Mutating a nanobody against a GTP-eEF1A C-terminal domain

A tryptophan on a loop, beside a set of largely hydrophobic strands, was the most distinctive residue of this site. It belonged to the target, a eukaryotic GTP-eEF1A C-terminal domain-containing protein, and the binder was a 115-residue nanobody. Nothing here was measured: structures and binding effects alike were computational predictions.

Target sequence: MDFFLWGLKRGYVASNSKDDPAKVAASFTSQVVIMNHLGQIKNGYTPVLDCHTSHIAVKFSEILTKIDWRTGHEIEKEPKFLKNSEAAIINMTPTKPMVVEAYSAYPPLGRFAIRDMRQTVGVGVIKSVVKKDPSGAK

Starting nanobody: QVQLVESGGALVQPGGSLRLSCAASGFPFSLLIARWYRQAPGKEREWVAGMIGGLSGTSYEDSVKGRFTISRDDARNTVYLQMNSLKPEDTAVYYCNVWMPDNYWGQGTQVTVSS

Backbone model:
């Protein structure tokens, strides 16, 4: 669908646009790995995600599951925190209009780096996206 | 839409070496968790080795540590398993797996270690 790519070609617009005809995310669920963080990451953590051309702060609304990245096995449901070298499934809410897609559907908009204080603290891919209504009904 | 193709399985003598390859199409390995599994006759499929994209980290099951090495070539979108000092108990079908966001499996490649 060229509307998706059309919004992508306007990537700088998508990071700053409220009316982009490409669907803007209300929230999305990601699989992440924490690789460079000195402390504990908890619900409410709000780092910047570098996704394609967007640089938008995104809230970790809920850490859903801690996962052993080596085996794929669930370690803990609803963990209190994440530490370095841990993987998780996280529900995320962008703080500004952000266009993303599931990695399986469109890889360039479905992968990101997690940035904090000019450092990459982790990486992730998007499993699913809940879109905003483009009609502006919200 | 992800396709994984393993190759390199063969019959080798104990103490021998073998390199398995897993070529991916549909997305780059550099952003994925790549894993090797194996299944011996009559046994459950077991995790062997893993590599995470974006980190330098690799991890291995205890019985293969020091003998097997997972690596990747991002230019060829391929993950490898170098297997050295092979033992008869390493005989199995070896499966490539990517995990993120879904599980994708290859069809497997047979490794047989026998005199």
């Amino acid at each position: 669908m060229d509307f998706f790519l059309w919004g992508l070609k306007r990537g700088y617009v998508a990071s700053n646009s409220k009316d982009d005809p490409a669907k803007v995310a209300a929230s999305f669920t990601s699989q992440v790995v924490i690789m460079n963080h000195l402390g504990q990451i908890k619900n409410g953590y709000t780092p910047v995600l570098d996704c394609h051309t967007s640089h938008i702060a995104v809230k970790f609304s809920e850490i859903l599951t801690k996962i052993d990245w080596r085996t794929g096995h669930e370690i803990e449901k609803e963990p209190k925190f994440l530490k370095n070298s841990e993987a998780a499934i996280i529900n995320m809410t962008p703080t500004k209009p952000m266009v993303v897609e599931a990695y399986s559907a469109y890889p360039p908009l479905g992968r990101f780096a997690i940035r904090d204080m000019r450092q990459t603290v982790g990486v992730g891919v998007i499993k699913s996206v809940v879109k905003k209504d483009p009609s502006g009904a919200k | 839409q992800v396709q994984l193709v393993e190759s390199g399985g063969a019959l080798v003598q104990p103490g021998g070496s073998l390199r398995l390859s897993c070529a991916a199409s549909g997305f780059p390995f550099s952003l994925l968790i790549a894993r090797w599994y194996r299944q011996a006759p009559g046994k459950e499929r077991e995790w062997v080795a893993g590599m995470i994209g974006g980190l330098s980290g690799t991890s291995y099951e205890d019985s293969v540590k020091g003998r097997f090495t997972i690596s990747r070539d991002d230019a060829r979108n391929t993950v490898y398993l170098q297997m050295n000092s092979l033992k008869p108990e390493d005989t199995a079908v070896y499966y490539c797996n990517v995990w993120m966001p879904d599980n994708y499996w290859g069809q497997g490649t047979q490794v047989t270690v026998s005199s």

Numbering is sequential along each chain and follows no antibody scheme. Each round began from the current lead, initially the starting nanobody, which had no reliably modelled pose.

Round 1. Predicted binding after Ile33Tyr in CDR1, with Trp99Thr and Pro101Leu in CDR3, was reduced. One loop gained an aromatic ring and the other lost one, but neither design could be placed with confidence, so no contacts explained the drop. The mutations were discarded.

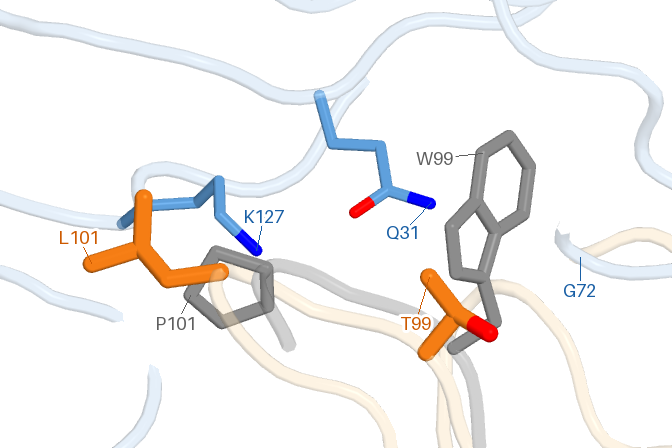
Pro101Leu and Trp99Thr by target Gln31, Gly72 and Lys127, with the old binder overlaid on the new pose (old side chains gray, new orange, target residues blue). Each close-up shows one of several predicted models, with close polar atoms joined by dashes; the discussion ignores those that don't recur across predictions.

Round 2. With Ile33Trp and Met100Trp installed, the nanobody was modelled as an inferior binder. Bulky indoles in CDR1 and CDR3 left the pose as uncertain as before, and the starting sequence remained the current lead.

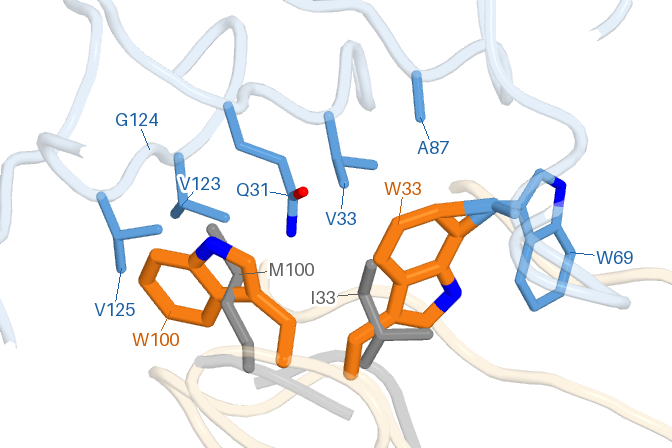
Met100Trp and Ile33Trp near target Val33, Trp69 and Val123, with the old binder overlaid on the new pose.

Round 3. Introduced into the current lead, Pro28Leu in CDR1 and Ser59Asp in CDR2 produced a predicted gain in binding. A credible pose emerged, with the backbone of Leu28 hydrogen-bonded to target Tyr103. Asp59 lay against target Trp69 and Arg70 and formed a salt bridge with the arginine. That charge pairing plausibly helped locate the binder, although neither mutation was tested alone. Both were kept.

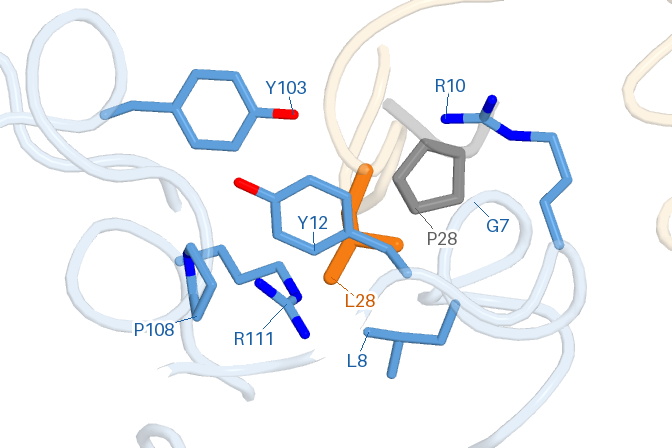
Pro28Leu near target Tyr103, Pro108 and Arg111, with the old binder overlaid on the new pose.

Round 4. The Leu28Tyr variant was predicted to perform about on par with the current lead. The pose moved, and the backbone hydrogen bond to target Tyr103 gave way to packing against target Pro107, perhaps an even trade. Leu28 stayed.

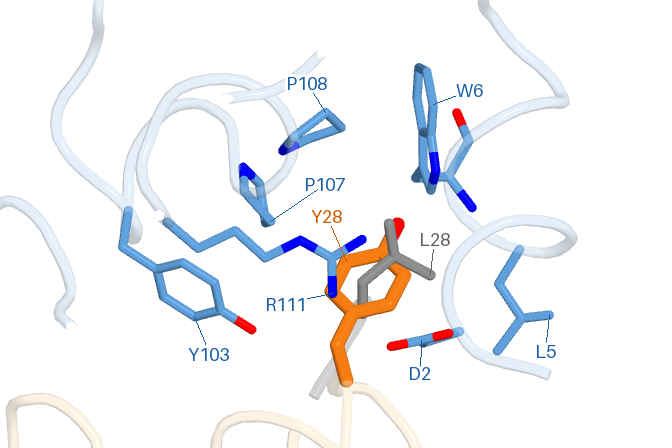
Leu28Tyr with target Tyr103, Pro107, Pro108 and Arg111.

Round 5. After Leu31Glu and Arg35Asn in CDR1, computed binding fell sharply. Leu31 had only grazed target Arg111 and Val123, while Arg35 had rested on target Arg70 and hydrogen-bonded to its backbone. The variant had no dependable pose and was dropped. Asparagine may have been too short to reach the loop, or glutamate poorly suited to lie beside a valine, but the effects could not be separated.

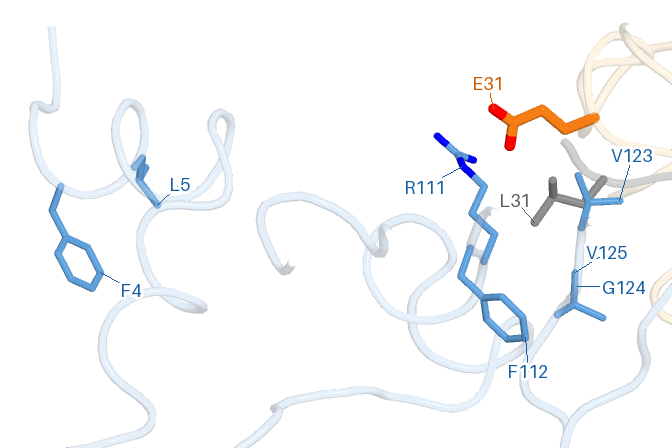
Leu31Glu with target Arg111, Phe112 and Val123.

Round 6. With Gly57Val in CDR2, the nanobody was modelled as a roughly equivalent binder. Valine turned a glancing contact with target Trp69 into real packing, and the pose shifted. Extra hydrophobic contact here was apparently not enough by itself, so the mutation was not adopted.

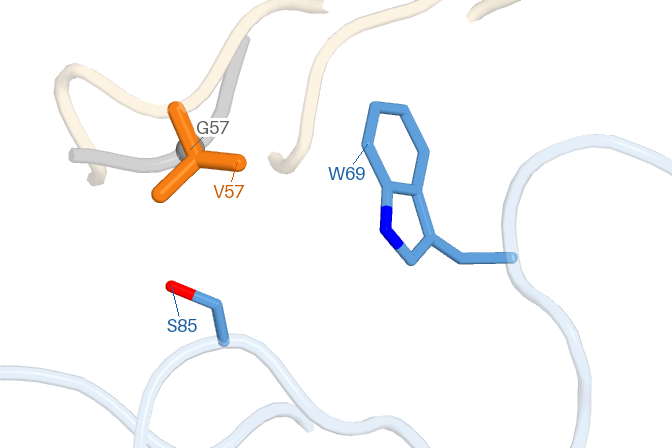
Gly57Val beside target Trp69 and Ser85.

Round 7. Together, Phe29Gln and Ile33Tyr in CDR1 produced a predicted loss in binding. Phe29 had made no consistent contact, but Ile33 had sat against target Val33 and Trp69. A larger, more polar tyrosine may have fitted poorly there, though the glutamine could also have contributed. The pose became uncertain, and neither was kept.

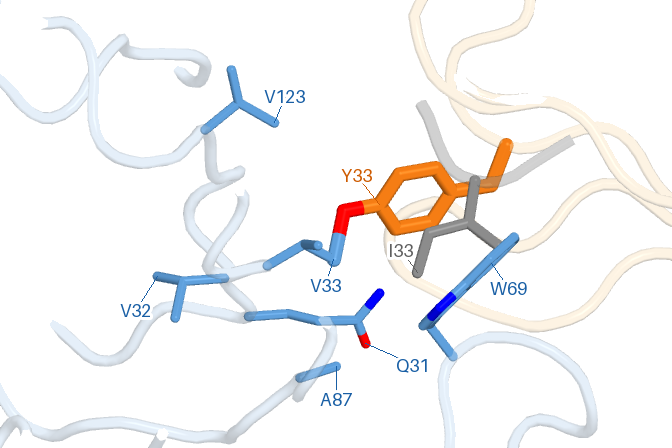
Ile33Tyr with target Val33, Trp69 and Ala87.

Round 8. The variant carrying Phe29Met, Asp59Trp and Trp99Ser was predicted to perform worse than the current lead. It could not be placed reliably and was set aside. Besides changing the non-contacting Phe29, it removed the charge that paired with target Arg70. It also removed the Trp99 ring, and that residue had packed against target Gln31, Ile67, Trp69 and Gly72 and hydrogen-bonded to the glutamine. Either loss could have been costly.

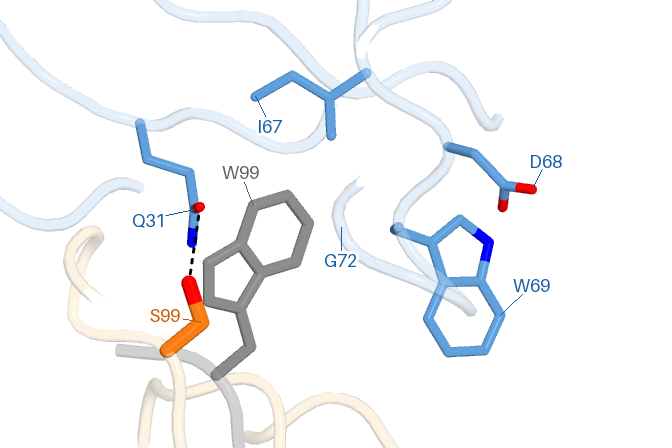
Trp99Ser with target Gln31, Ile67, Trp69 and Gly72.

Round 9. Predicted binding after Arg35Leu alone was greatly reduced. No trustworthy pose remained. Leucine has no side-chain donor for the backbone of target Arg70, which suggested that this lead relied on the arginine's hydrogen bond, its packing or both. Arg35 was retained.

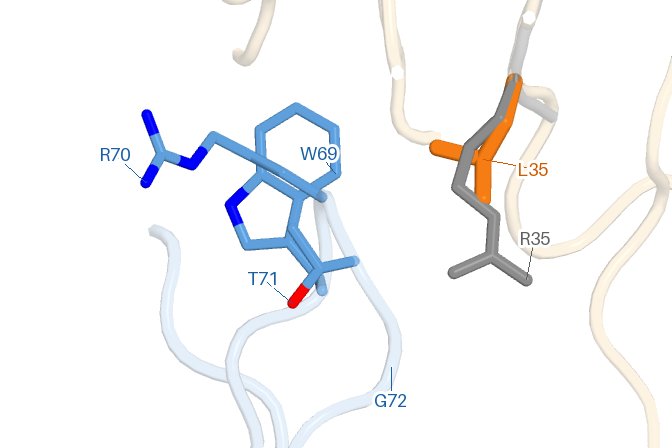
Arg35Leu near target Trp69, Arg70 and Thr71, with the variant overlaid on the earlier pose.

Round 10. With Leu31Gln installed, the nanobody was expected to bind about equally well. The pose shifted, and the faint contacts with target Arg111 and Val123 disappeared with nothing steady replacing them. Leucine had probably contributed little, but the current lead stood.

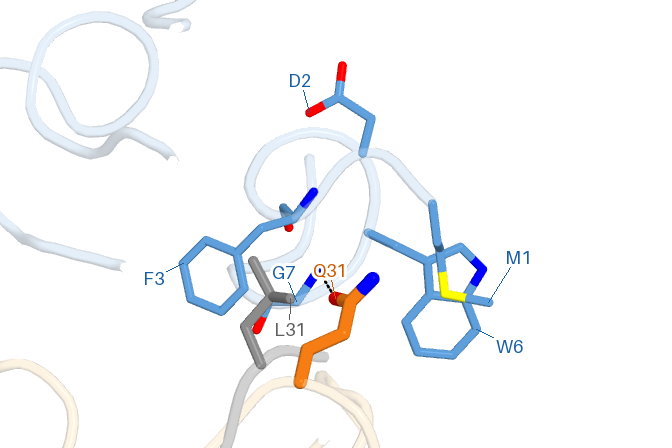
Leu31Gln near target Met1, Phe3 and Trp6, with the old binder overlaid on the new pose.

Round 11. Introducing Phe29Leu and Trp99Phe produced a computed loss in binding. The pose was no longer well defined, and the pair was rejected. Phenylalanine is aromatic but smaller than tryptophan and lacks its ring NH, so it may have served target Gln31 and the Trp69 loop less well. An indirect effect of Phe29Leu was not excluded.

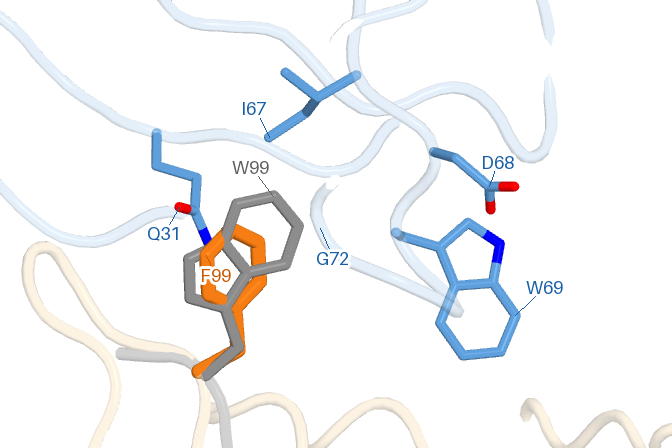
Trp99Phe with target Gln31, Ile67 and Trp69.

Round 12. The Phe29Leu, Ser30Arg and Pro101Val variant was predicted to fare worse than the current lead. Binder positions 29 and 30 had no lasting contacts before or after. Pro101 had packed against target Val125 and Lys127. In a shifted pose, Val101 kept Lys127, lost Val125 and gained a backbone hydrogen bond to target Gln31. These contacts did not clearly explain the decline, and the set was discarded.

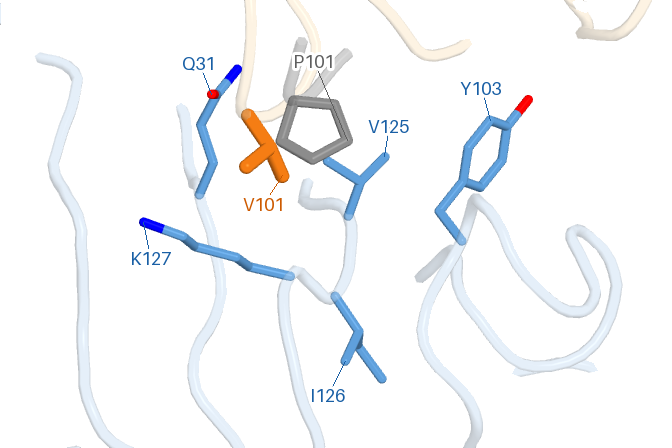
Pro101Val with target Gln31, Val125 and Lys127.

Round 13. After Phe29Leu and Ser30Leu in CDR1 and Gly50Met in CDR2, modelled binding dropped steeply. Of the old residues only Gly50 had reached the target, just brushing its Trp69. Methionine might have crowded that ring, but without a reliable pose this remained a guess. None was carried forward.

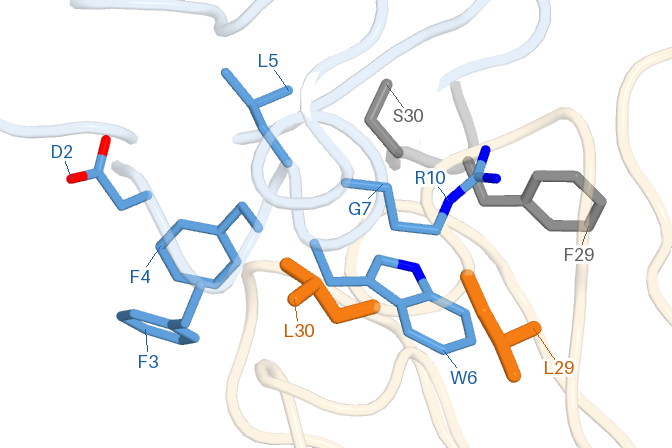
Ser30Leu and Phe29Leu near target Phe3, Phe4 and Trp6, with the variant overlaid on the earlier pose.

Round 14. With Leu31Tyr, Gly53Pro and Pro101Val, one in each CDR, the nanobody was predicted to be a far superior binder. Tyr31 packed against target Arg111, Phe112 and Val123, a patch leucine had hardly reached. Pro53 exchanged glycine's slight contact with target Met35 for packing on Val33 and Val123. Val101 held target Val125 and Lys127 and added a backbone hydrogen bond to target Gln31, possibly through the NH that proline lacks. As the pose moved, binder Met100 gained target Val32, and Arg35 stopped packing on target Arg70. Fuller coverage of the hydrophobic strands probably explained the gain, though no single mutation could be credited. All three were kept.

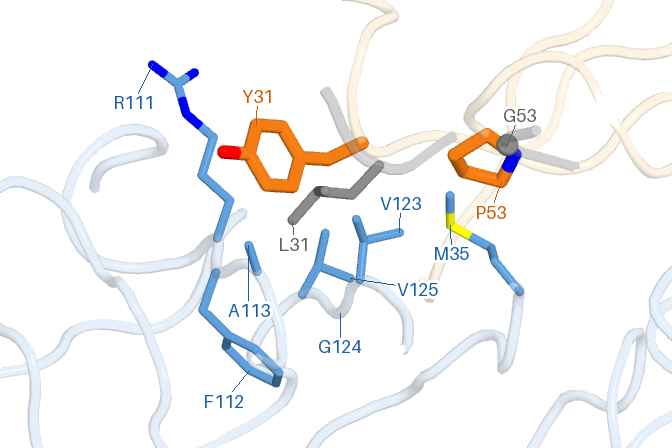
Leu31Tyr and Gly53Pro with target Met35, Arg111, Phe112 and Val123.

Round 15. Introduced into the current lead, Leu32Phe in CDR1 produced a predicted gain in binding. Leucine had packed only against Tyr103 on a target helix, whereas phenylalanine also reached Val125 on a strand. The broader ring seemed to fill that hydrophobic space better, and it was adopted.

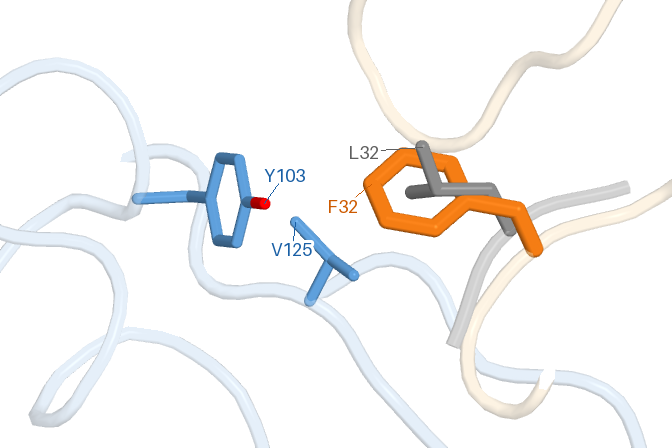
Leu32Phe with target Tyr103 and Val125.

Round 16. The Phe29Leu, Leu55Gly and Gly57Thr variant was computed to outperform the current lead. Binder positions 29 and 55 made no stable contact in either design. Where glycine had skimmed target Trp69, Thr57 packed against Trp69 and Ser85 and hydrogen-bonded to the serine. Its hydroxyl offered something the similarly shaped valine of round 6 lacked, although the different background and accompanying mutations left the cause unproven. All three were carried forward.

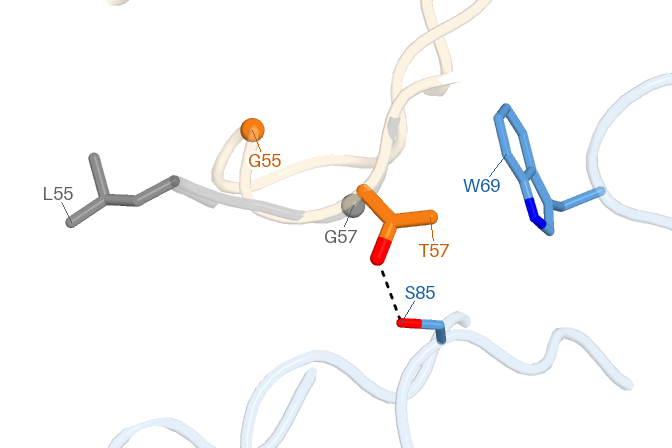
Gly57Thr and Leu55Gly with target Trp69 and Ser85.

Round 17. Predicted binding after Arg35Leu, now on this later lead, was essentially unchanged. Leucine replaced the hydrogen bond to the backbone of target Arg70 with packing on Trp69 and Arg70. Binder Trp99 gained a hydrogen bond to the backbone of target Trp69, while Thr57 lost its packing on that residue. The contrast with round 9 suggested that a more developed interface depended less on Arg35. The mutation was not kept.

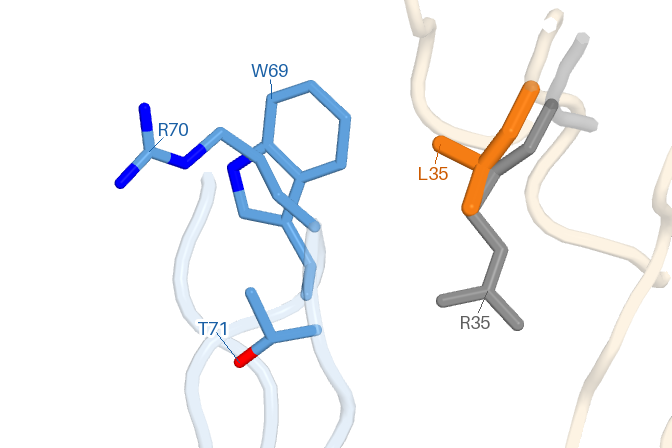
Arg35Leu with target Trp69, Arg70 and Thr71.

The best design overall came from round 16, with a confidently modelled interface and far better predicted binding than the start. It carried Pro28Leu, Phe29Leu, Leu31Tyr, Leu32Phe, Gly53Pro, Leu55Gly, Gly57Thr, Ser59Asp and Pro101Val.

Final nanobody: QVQLVESGGALVQPGGSLRLSCAASGFLLSYFIARWYRQAPGKEREWVAGMIPGGSTTDYEDSVKGRFTISRDDARNTVYLQMNSLKPEDTAVYYCNVWMVDNYWGQGTQVTVSS

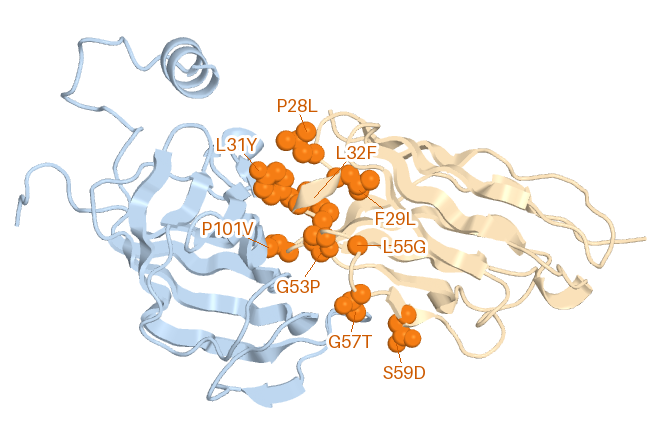
The whole final complex, with the target pale blue, the binder pale orange and side chains that differ from the start as orange spheres.

The predictions favored a binder that surrounded the target's Trp69 loop and covered the neighboring strands. Around the loop, that meant a large aromatic at binder position 99, aliphatic Ile33 and Ile52, and a small hydroxyl-bearing residue at 57 facing target Ser85. Target Arg70 was met by an acid at 59, by framework Trp47 and, at its backbone, by Arg35.

Over the strands and helix, the models favored aromatics at binder positions 31 and 32 and compact nonpolar residues at 53 and 101. Met100 stretched across the strands, and Leu28 ended up against target Arg111.

They disfavored combinations that shrank Trp99, put large aromatics at 33, removed the acid at 59 or added bulk at 50, although none of these changes was tested alone. Replacing Arg35 called for particular care, since leucine there was predicted to be very costly in an early lead and about neutral in the final one.